# Fitting a nanobody to an AraC family regulator

The site on this AraC family transcriptional regulator from Vibrio atlanticus poses a mixed chemical problem. Its helices and strands expose aromatic rings, methionines and very small residues, with acidic and basic side chains close by. A binder has to cover the nonpolar surface while accommodating those charges.

Target sequence: MNINVVDCKSTEILYSRGSGKYNDAAANAWGQLMPFVYSNRLIQPETIMIGISHDDPNITHVDNIRYDACATIVTEMELPEGIDRKTILGGKYAKALHKGTYEKLSEAYSYLLLKWLPDSGFELRDQPCFEVYLNRDPRRTKPENLKTEIYIPIK

Starting nanobody (VHH): EVQLQASGGGLVQAGGSLRLSCAASGRTSSIYAMAWFRQAPGKEREFVTAIMGSDGTTSYTDSVKGRFTISRDNAKNTVYLEMNSLKPEDTAVYYCATSNYFLGPFFLFDEEYDYWGQGTQVTVSS

The two are predicted to dock like this:
């Protein structure tokens, strides 16, 4: 896994939150956000889709696990219930490329947080980790060849 | 491999109702998401609704919210689309599709679905 230390700018996003088991929470969050932003033509070629996993499923009760489905969209439009604005704070991140299915992202996070980070000399910042979905046309890419960037906030 | 059989289309007057069915067979235990797409004459195929994950999370395109309801019967490996308050704009061939994978934000794009039914015609007259 290629891991690079990068400096990111703060990024304004629209998001929707799901809760529960991460795959179901993510399906719920994307299911709320995407019809709204797509039908209102808010998606541009430069728009980035971001997932934020706020909680460790090994520690946090499943009913309290939170996932944010995010898109880098800035708009003055009135937002429906369940969709809000926030900023993903910039700063120093460890960026890692995950090549594989979305279901295997938890293994990539575990490696980064439990094995790479302790040996890296860096420490976590009090910000959430997030992932960037790179494939806009996964049909051209077998599931095992999908690409997702994982961002770990470090100091 | 998954095979899909869509049915339940027909001719209905505006304001009427229809119920579509999509029955899956084959390796159905791996299905993560089932969706309905539609294609009106001269238009691109568009997302209508999906039911996803173990919790049965649903999503709807804005033009059908409040009128259409997706549901599934996991014992029969079948999804249903209840269509109420039908409008002439709902006239299309309706296709069901499945994915064995979590699609993240991309669940509304038809190219993400690997298995497709043959479609069923819905015609709404004024």
């Amino acid at each position: 896994m290629n891991i690079n230390v990068v400096d990111c700018k703060s990024t304004e996003i629209l998001y929707s939150r799901g809760s529960g088991k991460y795959n179901d929470a993510a399906a719920n969050a994307w299911g709320q956000l995407m019809p709204f932003v797509y039908s209102n033509r808010l998606i541009q070629p430069e728009t980035i889709m971001i997932g934020i996993s706020h909680d460790d499923p090994n520690i946090t009760h499943v009913d309290n696990i939170r996932y944010d489905a995010c898109a880098t969209i800035v708009t003055e439009m009135e937002l429906p219930e369940g969709i809000d604005r926030k900023t993903i704070l910039g700063g120093k991140y460890a960026k890692a490329l995950h090549k594989g299915t979305y279901e295997k992202l938890s293994e990539a996070y575990s490696y980064l947080l439990l094995k790479w980070l302790p040996d890296s000399g860096f420490e976590l910042r009090d910000q959430p980790c997030f992932e960037v979905y790179l494939n806009r046309d996964p049909r051209r890419t077998k599931p095992e060849n999908l690409k997702t960037e994982i961002y770990i906030p470090i100091k | 491999e998954v095979q899909l059989q869509a049915s339940g289309g027909g001719l209905v007057q505006a304001g009427g109702s229809l119920r579509l069915s999509c029955a899956a067979s084959g390796r159905t235990s791996s299905i993560y998401a089932m969706a309905w797409f539609r294609q009106a004459p001269g238009k691109e195929r568009e997302f209508v609704t999906a039911i996803m994950g173990s919790d049965g999370t649903t999503s709807y395109t804005d033009s059908v919210k409040g009128r259409f309801t997706i549901s599934r019967d996991n014992a029969k490996n079948t999804v249903y689309l209840e269509m109420n308050s039908l409008k002439p704009e709902d006239t299309a061939v309706y296709y069901c599709a499945t994915s064995n994978y979590f699609l993240g934000p991309f669940f509304l794009f038809d190219e993400e679905y690997d298995y497709w039914g043959q479609g069923t015609q819905v015609t709404v007259s004024s």

Residues are numbered sequentially along each chain, not by an antibody scheme. All structures and binding effects here are computed, so however plausible, they remain unmeasured predictions. Each mutant is made from, and compared with, the best design so far, called the working design. Mutations always refer to the binder.

## F107W

Binder Phe107, in CDR3, rests on a target helix at Trp30, Gly31, Met34 and Pro35. With tryptophan here, predicted binding is weaker. The new ring reaches only Trp30 and Gly31, and binder Pro105 also loses target Met34. The larger indole probably fits this patch less snugly.

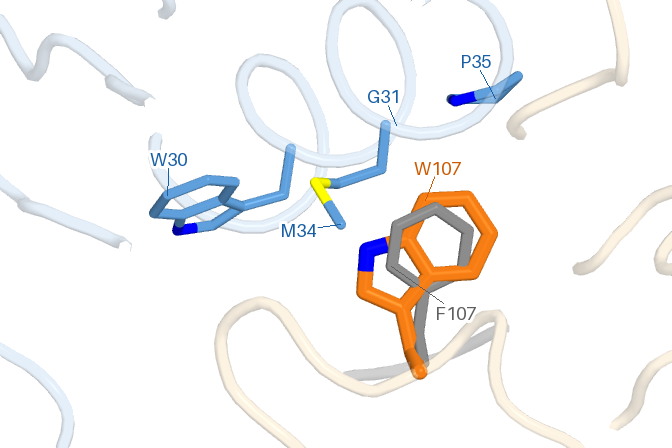
F107W beside target Trp30, Gly31, Met34 and Pro35, with the old side chain gray, the new one orange and target residues blue. Each close-up shows one of several predicted models, with close polar atoms joined by dashes; the discussion ignores those that don't recur across predictions.

## G53D, T57I and F102L

In CDR2, Gly53 grazes target Asp24 and Thr57 lies against target Ala27 and Asn28. CDR3's Phe102 covers target Ala26, Ala27 and Tyr102, its backbone hydrogen-bonded to target Glu103. The mutant ranks far worse and has no reliable pose. An added acid near Asp24 or the lost ring could be responsible, but their effects cannot be separated.

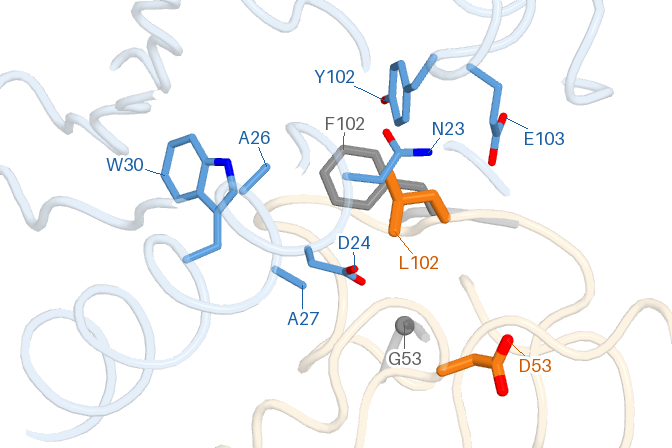
F102L and G53D overlaid on the earlier pose, near target Asp24, Ala26, Ala27 and Tyr102.

## Y32W, Y101A and L108H

Binder Tyr32, in CDR1, skims target Asn23 and Ala27. In CDR3, Tyr101 leans on target Pro143, and Leu108 on target Met34 and Tyr38. The modelled interaction gets much weaker, and the binder cannot be placed with confidence. Losing nonpolar packing at 101 or 108 is plausible, though no mutation is isolated.

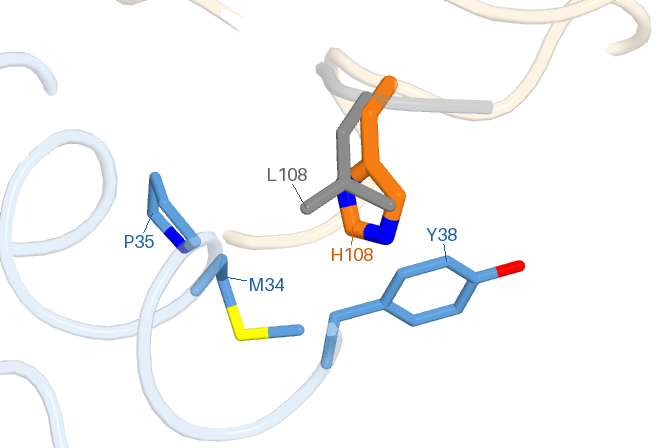
L108H beside target Met34, Pro35 and Tyr38.

## F109Y

CDR3's Phe109 sits against target Tyr38. The tyrosine mutant is predicted to bind better and becomes the working design. It keeps Tyr38 and also packs against target Arg136. A hydroxyl-tipped ring probably suits this boundary between aromatic and charged surface, although no new hydrogen bond is evident.

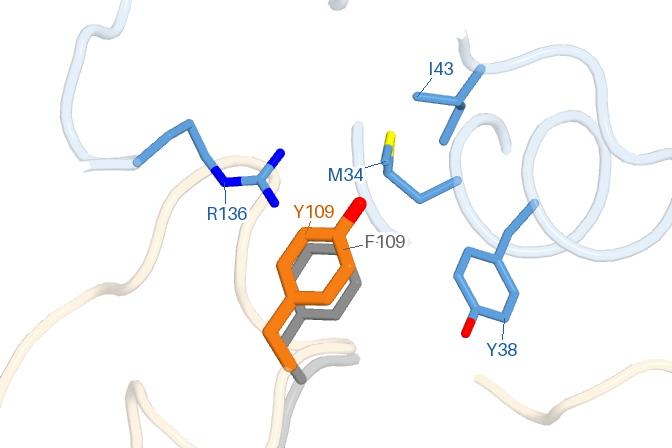
F109Y with target Met34, Tyr38, Ile43 and Arg136.

## S59G, L103M and P105L

CDR2's Ser59 touches target Gly31 and hydrogen-bonds to its backbone. In CDR3, Leu103 brushes target Tyr102, while Pro105 nestles among target Trp30, Met34, Met49 and Tyr133. The predicted effect is strongly negative, with no dependable complex. The mutant removes both a hydrogen-bonding hydroxyl and a well-packed ring, and either might matter.

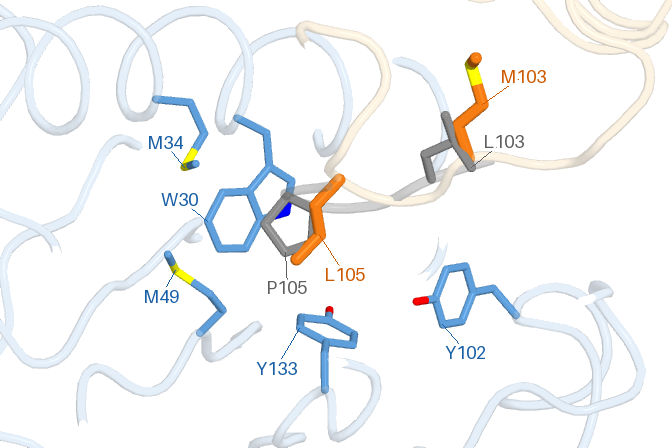
P105L and L103M among target Trp30, Met34, Met49, Tyr102 and Tyr133.

## P105L

Here binder Pro105, enclosed by the target's Trp30, Met34, Met49 and Tyr133, changes alone. Predicted binding is much weaker and the pose is uncertain, so this mutation could by itself explain the preceding result. Leucine is also nonpolar, which suggests that proline's compact shape or its restraint of the loop backbone is what counts.

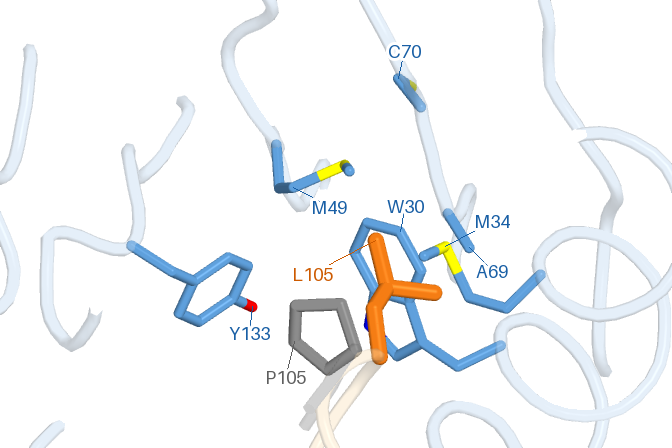
P105L overlaid on the earlier pose, with target Trp30, Met34, Met49 and Tyr133.

## G53K

Binder Gly53 makes only glancing contact with target Asp24. With lysine in its place, the design ranks far worse and finds no convincing pose. Opposite charges are evidently not enough. Since the mutant containing aspartate here also ranks far worse, CDR2 may need glycine's small size or backbone freedom.

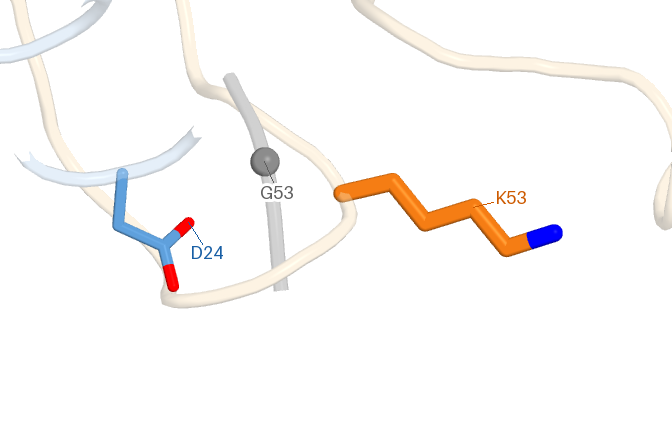
G53K overlaid on the earlier pose, beside target Asp24.

## S59P, F102Y and G104S

Binder Ser59 hydrogen-bonds to target Gly31, Phe102 covers target Ala26, Ala27 and Tyr102, and CDR3's Gly104 lightly touches target Trp30 and Tyr102. This combination is predicted to bind far worse, and its placement is unresolved. Proline cannot supply serine's hydrogen bond, and the other mutations add hydroxyls near nonpolar surface. Any of them could contribute.

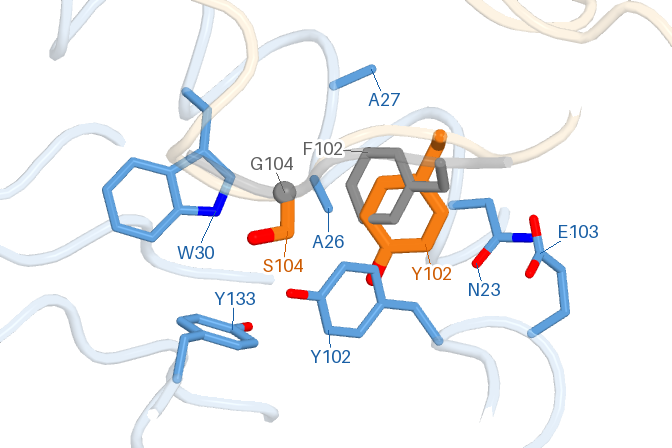
F102Y and G104S near target Ala26, Ala27, Trp30 and Tyr102.

## D55T, T57Y and L103K

CDR2's Asp55 presses against the like-charged target Asp24. Binder Thr57 contacts target Ala27 and Asn28, and Leu103 grazes target Tyr102. The modelled interaction gets weaker. Thr55 hardly meets Asp24, Tyr57 extends its contacts to target Gly31, and Lys103 skims target Tyr102 and Thr141. Binder Phe102 loses its packing on Tyr102, which may help offset any relief from removing the acid.

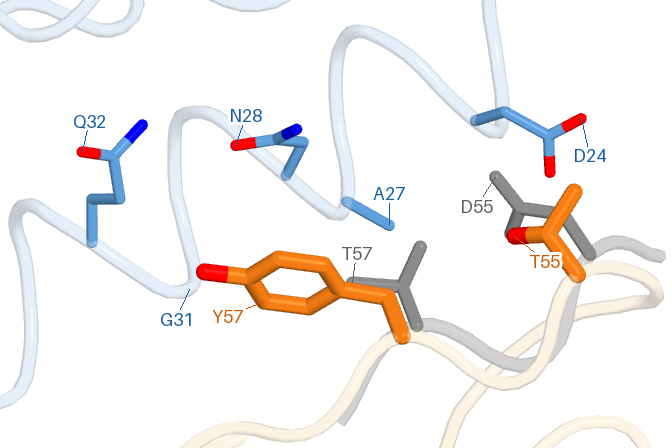
T57Y and D55T alongside target Asp24, Ala27, Asn28 and Gly31.

## Y32P, S59R and D114K

Binder Tyr32 brushes target Asn23 and Ala27, Ser59 bonds to the backbone of target Gly31, and CDR3's Asp114 has no lasting target contact. The mutant ranks far worse, without a trustworthy pose. Arginine may crowd the helix at Gly31, but the proline or the charge reversal could equally disturb the binder's loops.

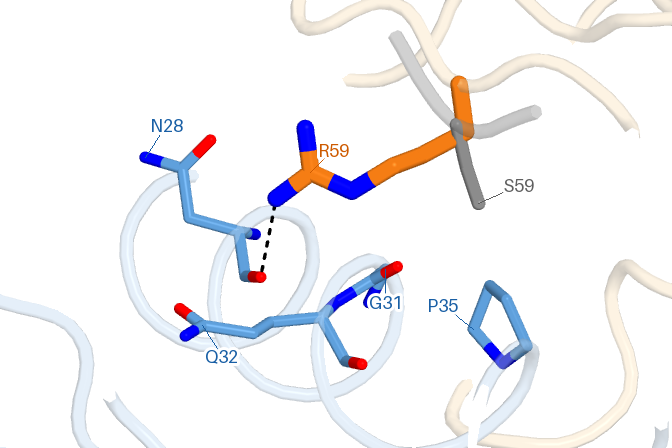
S59R near target Asn28, Gly31, Gln32 and Pro35.

## D55Y, F107W and Y109F

Binder Asp55 adjoins target Asp24, Phe107 covers target Trp30, Gly31 and Met34, and Tyr109 meets target Tyr38 and Arg136. Predicted binding is much weaker, and no clear binding mode emerges. The mutant repeats the unfavorable F107W and undoes the favorable F109Y, so it says little about tyrosine at 55.

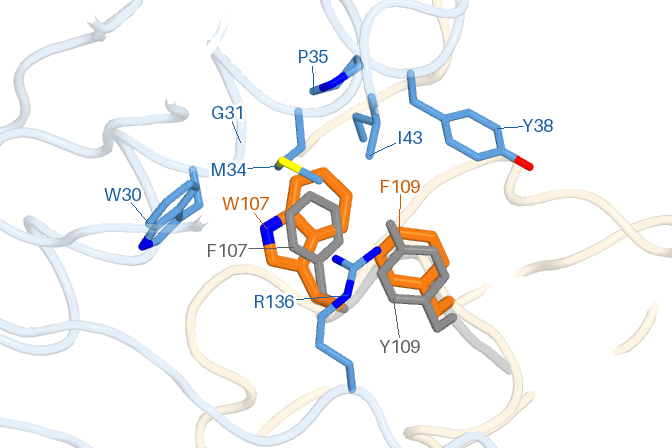
F107W and Y109F with target Trp30, Gly31, Met34, Tyr38 and Arg136.

## G104E

Binder Gly104 lies just within reach of target Trp30 and Tyr102. Glutamate has a strongly negative predicted effect and leaves the pose in doubt. Its carboxylate may be poorly accommodated among these rings, in a site that also holds acidic residues.

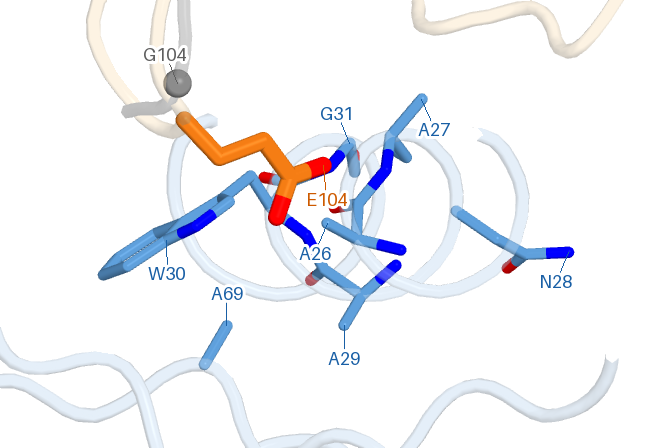
G104E overlaid on the earlier pose, near target Ala26, Ala27, Trp30 and Gly31.

## F106V

CDR3's Phe106 spreads over target Tyr133, Asn135 and Arg136. The valine mutant is predicted to bind worse. Val106 keeps no steady contact, and neighboring Pro105 loses target Tyr133. Valine is probably too short to replace a ring that also helps seat the loop.

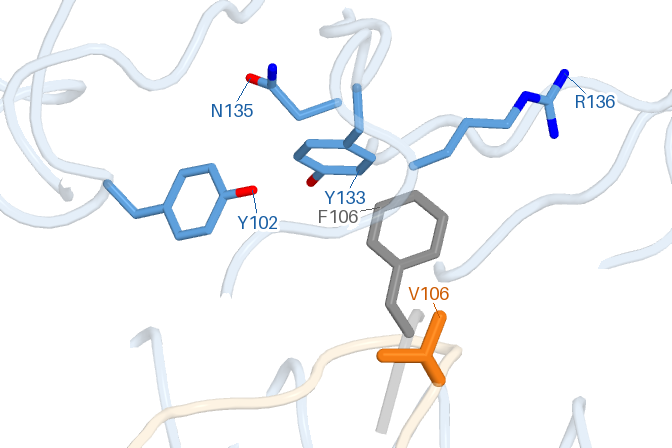
F106V with target Tyr102, Tyr133, Asn135 and Arg136.

## G104R

Binder Gly104, at the edge of target Trp30 and Tyr102, now becomes arginine. Predicted binding is essentially unchanged, and the working design keeps glycine. Arg104 forms a salt bridge with target Glu131, hydrogen-bonds to target Asn23 and Tyr133, and packs on target Tyr102 and Tyr133. Binder Phe102 regains a backbone hydrogen bond to target Glu103 but loses its packing on Tyr102.

That loss and the cost of desolvating a charge may cancel the gains. Because a long side chain fits, glutamate's problem is more likely charge than size.

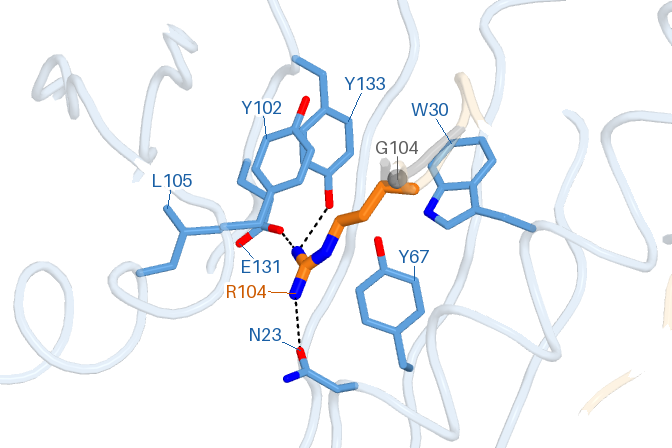
G104R among target Asn23, Trp30, Tyr102, Glu131 and Tyr133.

## A33I, M52L and T57S

CDR1's Ala33 has no persistent target contact. In CDR2, Met52 by now only grazes target Ala27, and Thr57 lies on target Ala27 and Asn28. The mutant ranks better, and all three mutations enter the working design. Leu52 packs against Ala27, Ser57 retains only Asn28, and Ile33 stays off the target. CDR2 may fit the helix more closely, or Ile33 may support the loops, but no single mutation can be credited.

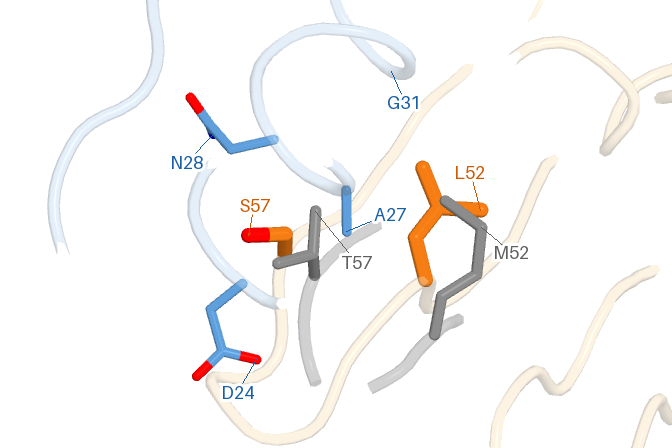
T57S and M52L beside target Asp24, Ala27, Asn28 and Gly31.

## L52R

Binder Leu52 sits on the methyl group of target Ala27. With arginine, the modelled interaction gets far weaker and no pose is well supported. Methionine and leucine are both accommodated here, so this small nonpolar patch probably cannot compensate for burying a charge.

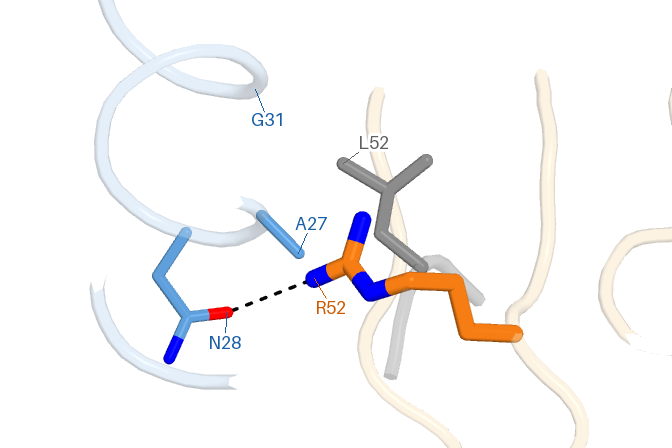
L52R near target Ala27, Asn28 and Gly31.

## F107Y

Binder Phe107, lying on target Trp30, Gly31 and Met34, gains a hydroxyl. The mutant is predicted to bind far worse and cannot be reliably positioned. Taken with F107W, this suggests a close fit with little tolerance for extra bulk or polarity, unlike position 109, where the same substitution is favorable.

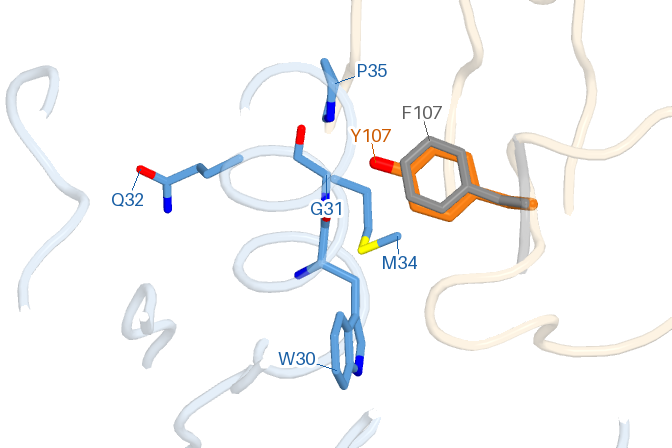
F107Y overlaid on the earlier pose, with target Trp30, Gly31, Met34 and Pro35.

## D55G

Binder Asp55 still holds its negative charge close to target Asp24. With glycine, predicted binding is stronger, and the mutation is kept. Gly55 scarcely touches Asp24, and binder Ser57 now packs on target Ala27, although binder Ser54 loses its hydrogen bond to Asp24. Relief of repulsion is a likely contributor. Glycine's flexibility may also matter, since the mutants with threonine or tyrosine here rank worse, albeit with other mutations present.

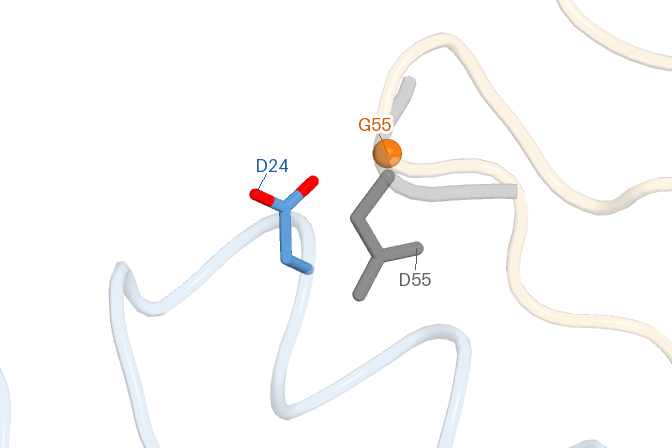
D55G beside target Asp24.

## The design with A33I, M52L, D55G, T57S and F109Y

This last working design is the best overall. It ranks far better than the start, and its interface is predicted with confidence.

Final sequence: EVQLQASGGGLVQAGGSLRLSCAASGRTSSIYIMAWFRQAPGKEREFVTAILGSGGSTSYTDSVKGRFTISRDNAKNTVYLEMNSLKPEDTAVYYCATSNYFLGPFFLYDEEYDYWGQGTQVTVSS

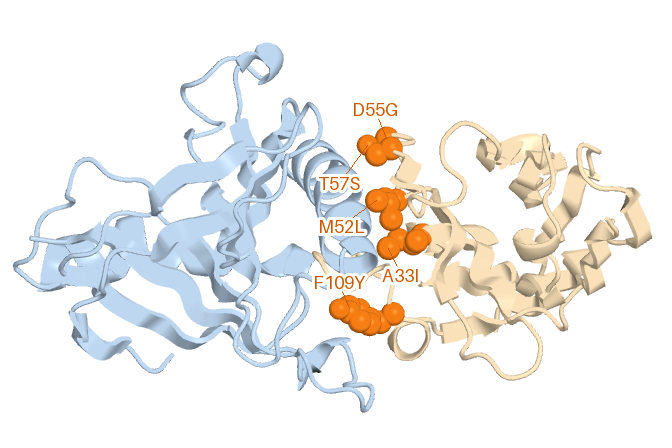
The final complex, with the target pale blue, the binder pale orange and side chains that differ from the start as orange spheres.

## What the predictions favor

CDR3 carries most of the interface. The predictions favor proline at binder position 105 among target Trp30, Met34, Met49 and Tyr133, phenylalanine at 106 against target Tyr133 and Arg136, and phenylalanine at 107 over target Gly31. Tyrosine is preferred at 109, between target Tyr38 and Arg136. Binder Tyr101, Phe102 and Leu108 add packing and Ser59 hydrogen-bonds to the target helix, but these change only in combinations, so their individual importance is uncertain.

In CDR2, the predictions favor compact, uncharged residues facing target Asp24, Ala27 and Asn28: glycine at 53 and 55, and leucine at 52 with serine at 57, a pair assessed only together with Ile33.

They disfavor an acid at 55 or 104, a long basic side chain at 52 or 53, leucine at 105, valine at 106, and a larger or more polar ring at 107. Arginine at 104 is tolerated, but its extra polar contacts bring no predicted gain.